Researcher: The target is a DUF3224 domain-containing protein from Pseudoalteromonas, possibly just one domain of it. The site consists mostly of strands, with adjoining loops.

The target sequence is: MKWQGEFQITDWQEQTRESNVVLAGGKLTTAVVKHVYQGDIIGSGELQYSMAYDAEGSAHFSGIELIQMELGAQTHILVLSHKGKFSQGVAGSEFEVVACEPTHSILGAHGTFTSGEGGTAKYCLEKRS

The starting nanobody is: QVQLVESGGGSVQAGGSLRLSCAASGVTGNIFEMGWFRQAPGKQREFVAAIIGDGGFAYYADSVKGRFTITRDNAKNTMYLQMDSLKPEDTAVYYCNARVGTGRYKSEDYWGQGTQVTVSS

Modeller: All structures and outcomes here are computed, so real binding may differ. Numbering is sequential along each chain, without an antibody scheme. Each trial makes substitutions in the parent, the best nanobody so far.

Researcher: Are Phe32Pro and Tyr105Asn together bad news for binding?

Modeller: Yes, predicted binding is far worse, with no reliable pose. In the parent, Phe32 in CDR1 lies along the target's Ile9 to Trp12, and Tyr105 in CDR3 against its Lys34, Ser44 and Gly45. Losing either aromatic ring could be responsible.

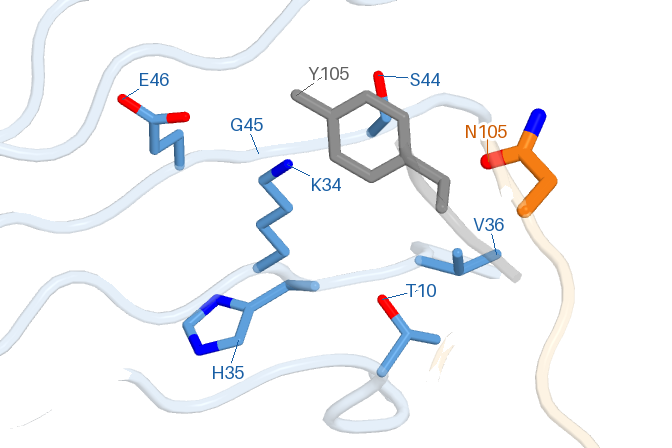
Tyr105Asn overlaid on the parent's pose near target Lys34, Ser44 and Gly45, with the old side chain gray, the new orange and target residues blue. Dashes in these pictures mark polar contacts in a single prediction; the text goes by what most predictions agree on, which may be fewer bonds.

Researcher: Consider Gly55Lys in CDR2. Does it raise, lower or preserve binding?

Modeller: It lowers predicted binding. Gly55's backbone hydrogen-bonds to target Glu14, whereas the variant has no dependable placement. A long side chain may fit poorly here.

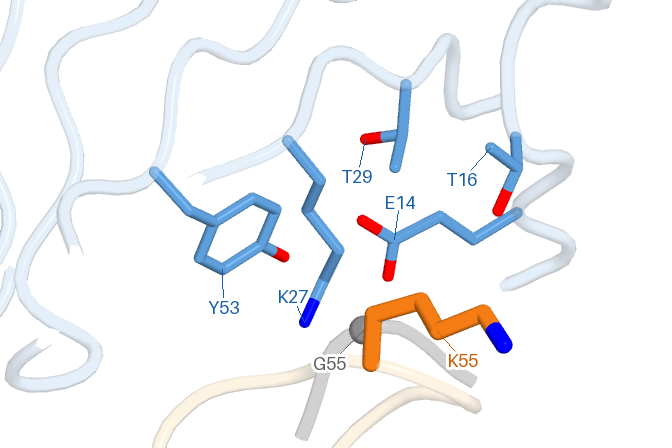
Gly55Lys near target Glu14, Lys27 and Tyr53.

Researcher: Do Asn30Gln and Ser107Ala improve complementarity?

Modeller: No, modelled binding worsens greatly, and the pose is uncertain. Asn30 in CDR1 normally hydrogen-bonds to the target's Asp11 and Trp12 backbone, while Ser107 in CDR3 rests on its Thr10. This trial alone cannot separate the substitutions.

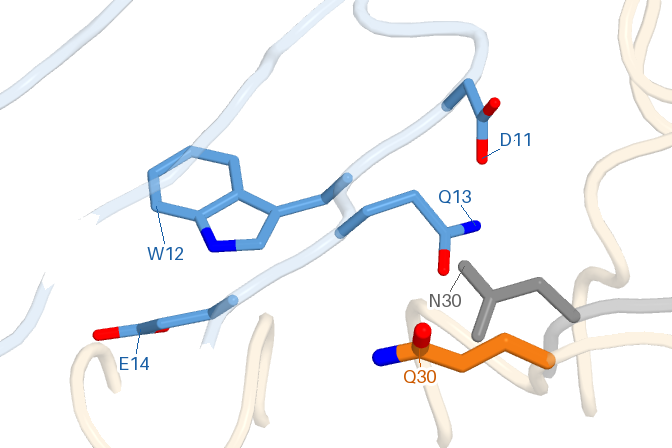
Asn30Gln near target Asp11 and Trp12.

Researcher: Do Gly53Leu and Phe57Pro, both in CDR2, improve recognition?

Modeller: No, predicted recognition is much worse, without a credible pose. The parent's Gly53 grazes target Trp12 and Glu14, and its Phe57 meets target Trp12, Met51 and Phe86. Leucine may crowd the loop, or proline may forfeit that hydrophobic packing.

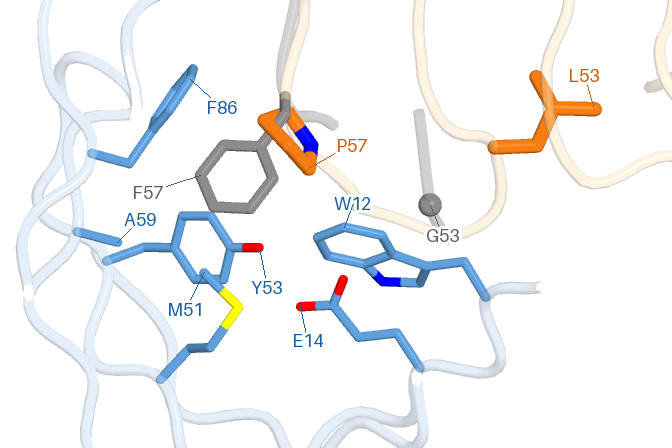
Gly53Leu and Phe57Pro near target Trp12, Glu14, Met51 and Phe86.

Researcher: Is Ser107Ala alone bad news?

Modeller: No, it is about neutral in the prediction, so the parent stays. Alanine rests on target Thr10 as serine does, making the hydroxyl look dispensable. That implicates Asn30Gln in the earlier pair, perhaps because the longer amide misplaces its hydrogen bonds.

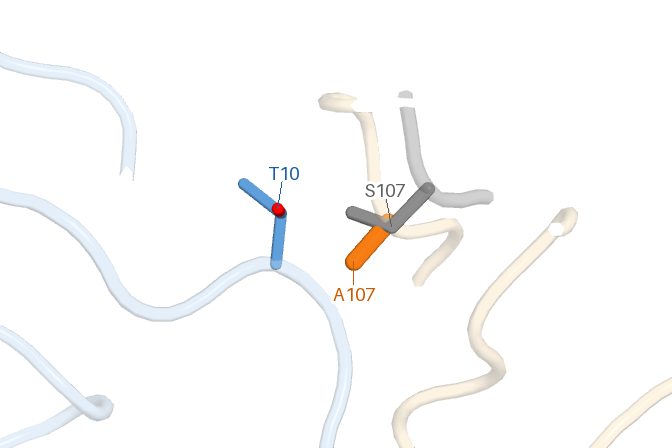
Ser107Ala beside target Thr10.

Researcher: What do Asn30Gly and Tyr105Gly do to binding?

Modeller: They lower it sharply in the model, leaving no trustworthy pose. They remove both the amide that bonds to target Asp11 and Trp12 and the ring against target Lys34, and may also loosen the loops.

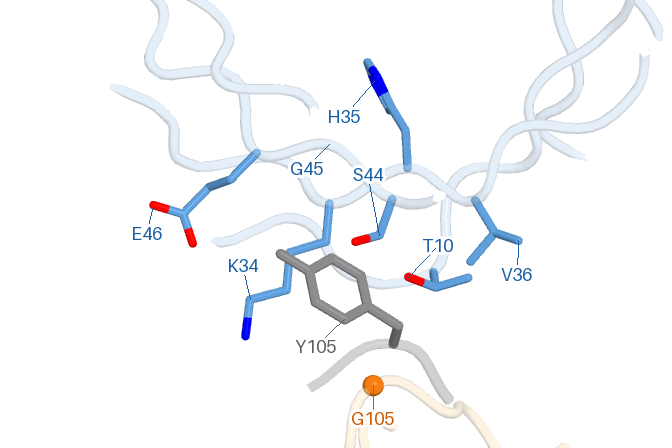
Tyr105Gly overlaid on the parent's pose near target Lys34, Ser44 and Gly45.

Researcher: Do Ile52Phe and Tyr105Gln make a better fit?

Modeller: No, expected binding falls steeply, and the placement is unresolved. Ile52 in CDR2 normally nestles against target Ile9 and Trp12. Phenylalanine may be too bulky there, or glutamine a poor replacement for Tyr105's flat ring.

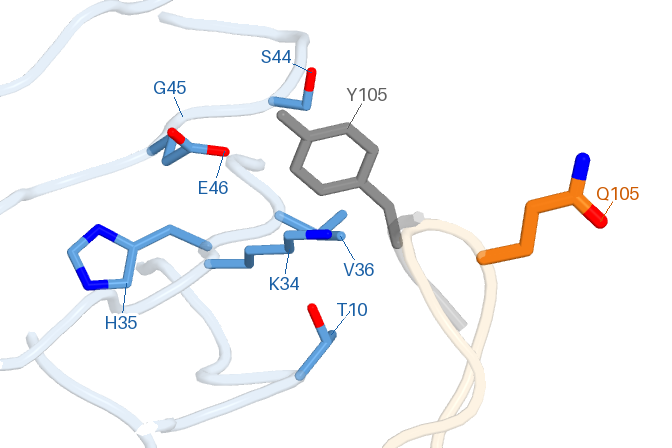
Tyr105Gln near target Lys34, Ser44 and Gly45.

Researcher: Does Asp54Ile in CDR2 improve recognition?

Modeller: Yes, predicted recognition improves, and this becomes the parent. Aspartate sits against target Glu14. Isoleucine keeps that contact, adds a backbone hydrogen bond to it and reaches target Gln15. Removing a negative charge beside a glutamate plausibly helps.

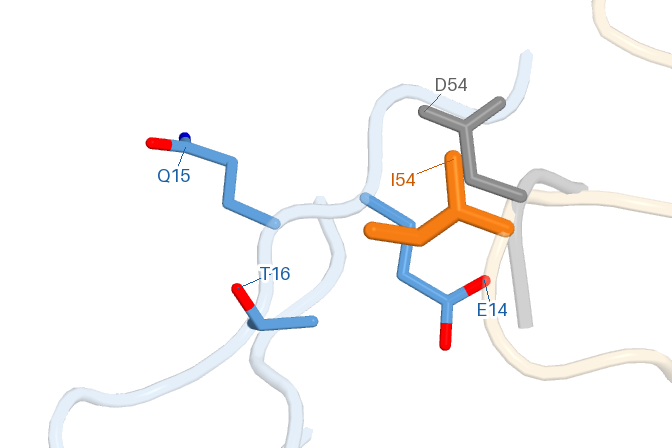
Asp54Ile beside target Glu14, Gln15 and Thr16.

Researcher: Is Gly55Trp bad news?

Modeller: Yes, predicted binding is far weaker. Glycine's backbone bond to target Glu14 gives way to an uncertain pose. As with lysine, the side chain may not suit the loop's space or shape.

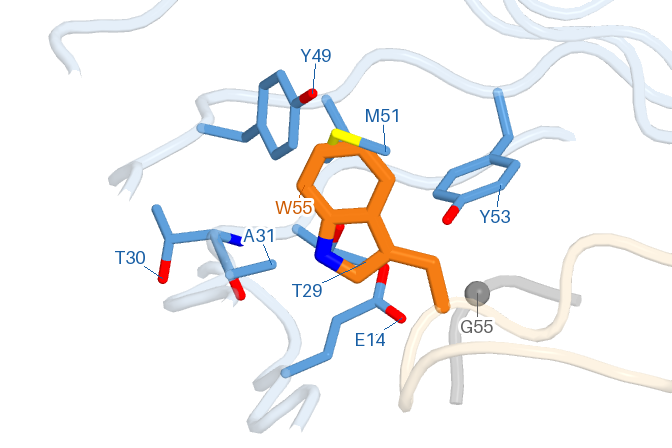
Gly55Trp overlaid on the parent's pose near target Glu14, Met51 and Tyr53.

Researcher: Consider Arg104Ser in CDR3. Which way does binding move?

Modeller: It is roughly preserved in the model, and the parent is unchanged. Arginine has no consistent target contact, and serine only brushes target Thr10 and Lys34, so the position seems peripheral.

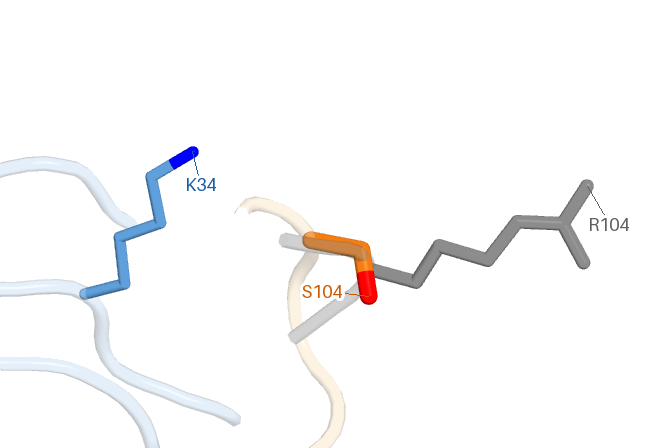
Arg104Ser near target Lys34.

Researcher: Does Tyr105Ile improve complementarity?

Modeller: No, computed binding worsens. In this parent, tyrosine spans the target's Lys34, Val36 and Ser44, while isoleucine retains only Val36. A broad ring apparently covers these strands better than a compact, branched side chain.

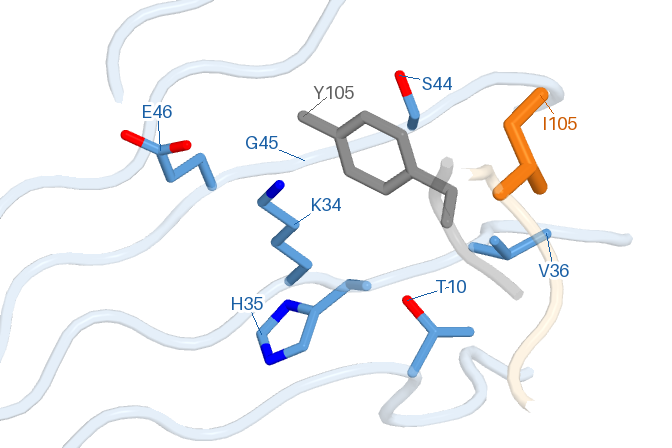
Tyr105Ile near target Lys34, Val36 and Ser44.

Researcher: Does Gly55His give better recognition?

Modeller: No, predicted recognition worsens. Histidine reaches target Lys27 and Tyr53, but the backbone bond to target Glu14 disappears, as does Ile54's contact with target Gln15. Every replacement tried here fares worse, suggesting the loop needs glycine's small size or backbone freedom.

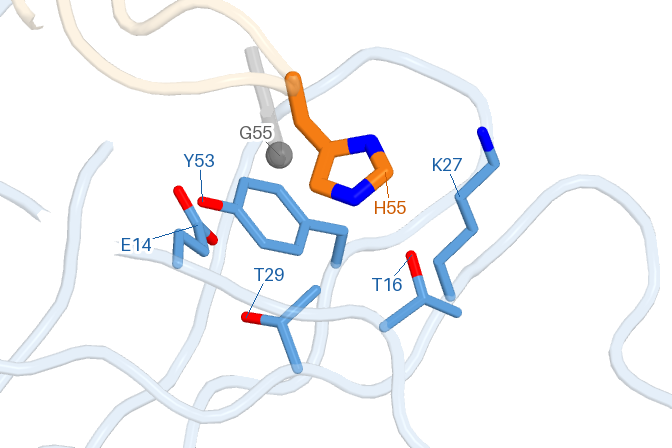
Gly55His near target Glu14, Lys27 and Tyr53.

Researcher: Is Ala58Asn in CDR2 bad news?

Modeller: Yes, expected binding drops. Both residues merely skim target Phe86 and Gly89. However, Gly55 loses its bond to target Glu14, and Tyr59 its contact with target Gly89, hinting that the loop shifts without gaining anything.

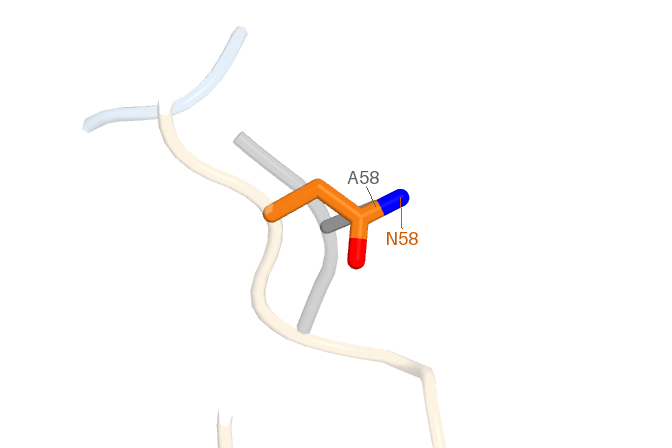
Ala58Asn, with no target residue close enough to draw.

Researcher: Does Phe57Trp raise, lower or preserve binding?

Modeller: It raises predicted binding and is carried forward. Phenylalanine here touches the target's Trp12, Met51, Tyr53, Ala59 and Phe86. Tryptophan gives up Ala59 but adds Tyr49, Phe61 and Ala91, and hydrogen-bonds to Tyr53. The larger ring seems to fill this hydrophobic pocket better while offering a polar NH.

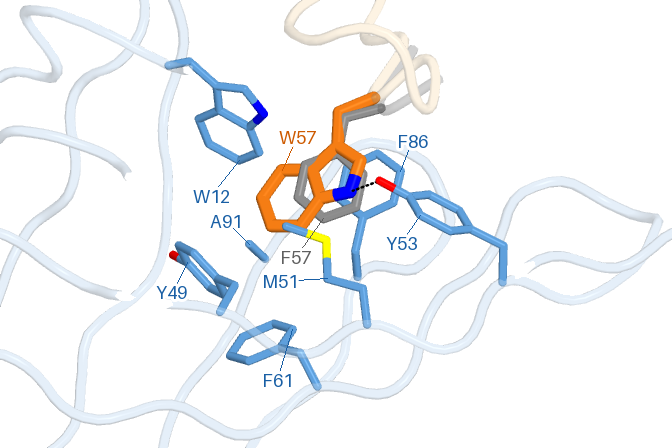
Phe57Trp among target Trp12, Tyr49, Met51, Tyr53, Phe61, Phe86 and Ala91.

Researcher: Do Tyr59Asn in CDR2 and Lys106Thr in CDR3 improve the fit?

Modeller: Yes, modelled binding improves, and both join the parent. Tyr59 lies against target Gly89 and Glu117; asparagine keeps Glu117 and hydrogen-bonds to the target's Gly118 backbone. Position 106 hardly reaches target Thr10 either way.

The nanobody's Glu33 and Phe47 now meet target Gly118, and its Arg99 meets target Gln8. Meanwhile, Ile52 and Arg99 lose their links to target Ile9, and Trp57 leaves target Tyr49. A smaller residue at 59 may let the target loop approach, but neither substitution is tested alone.

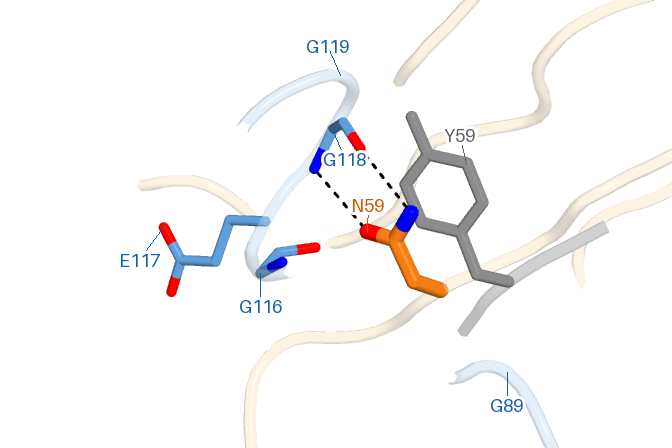
Tyr59Asn near target Gly89, Glu117 and Gly118.

Researcher: Do Ala58Tyr and Ser107Ala improve recognition?

Modeller: Yes, predicted recognition improves, and both are kept. Tyrosine settles against target Phe86 and Gly89, which alanine only skims, while position 107 stays on target Thr10. Trp57 regains target Tyr49, and Asn59 and Arg99 hydrogen-bond to the backbones of target Gly116 and Ile9, respectively. Ser107Ala is neutral in an earlier parent, so tyrosine probably drives the gain, its ring offering packing that asparagine cannot.

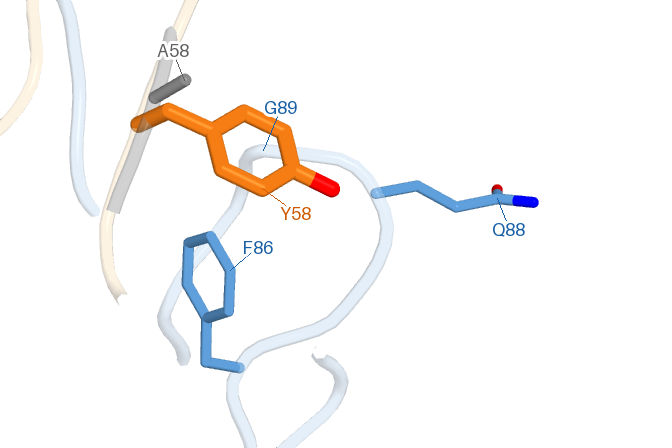
Ala58Tyr beside target Phe86, Gln88 and Gly89.

Researcher: Is Trp57Glu bad news?

Modeller: Yes, predicted binding is far poorer, with no convincing pose. Glutamate removes the ring packed among target Trp12, Met51, Phe86 and their neighbours, and burying a charge there would probably be costly.

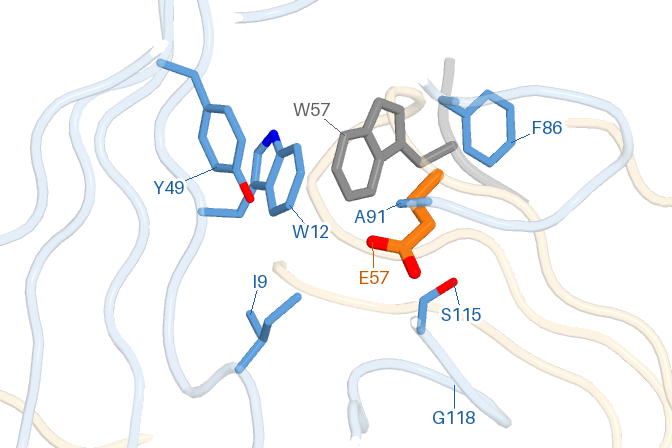
Trp57Glu overlaid on the parent's pose near target Trp12, Tyr49 and Phe86.

Researcher: Which design is best overall?

Modeller: The one carrying Asp54Ile, Phe57Trp, Ala58Tyr, Tyr59Asn, Lys106Thr and Ser107Ala. It is predicted to bind far better than the start, with a confidently modelled interface.

Its sequence is: QVQLVESGGGSVQAGGSLRLSCAASGVTGNIFEMGWFRQAPGKQREFVAAIIGIGGWYNYADSVKGRFTITRDNAKNTMYLQMDSLKPEDTAVYYCNARVGTGRYTAEDYWGQGTQVTVSS

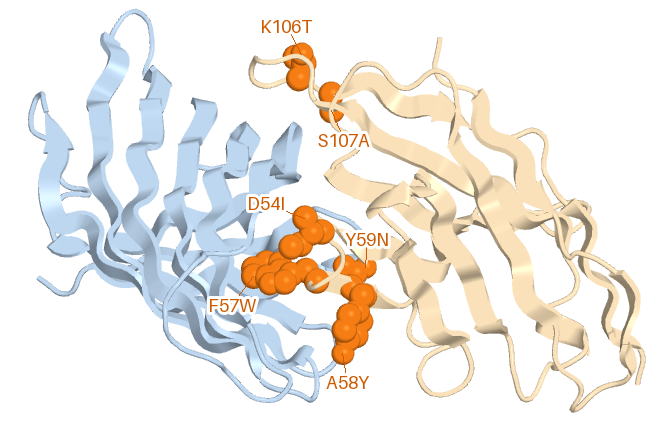
The final complex, with the target pale blue, the nanobody pale orange and side chains that differ from the start as orange spheres.

Researcher: What does this target want from a binder?

Modeller: The predictions favor aromatic packing: Trp57 in the pocket around target Trp12, Met51 and Phe86, Tyr58 beside it, and Tyr105 across target Lys34. They favor uncharged Ile54 next to target Glu14, glycine at 55, and short amides for hydrogen bonding, with Asn30 at target Asp11 and Trp12 and probably Asn59 along the target's Gly116 to Gly118 backbone. Phe32 and Ile52 also contact target Trp12, though neither is tested alone. Positions 104 and 107 tolerate the small residues tried. The predictions disfavor bulk at 55, a negative charge at 54 or 57, asparagine at 58, and giving up the ring at 105.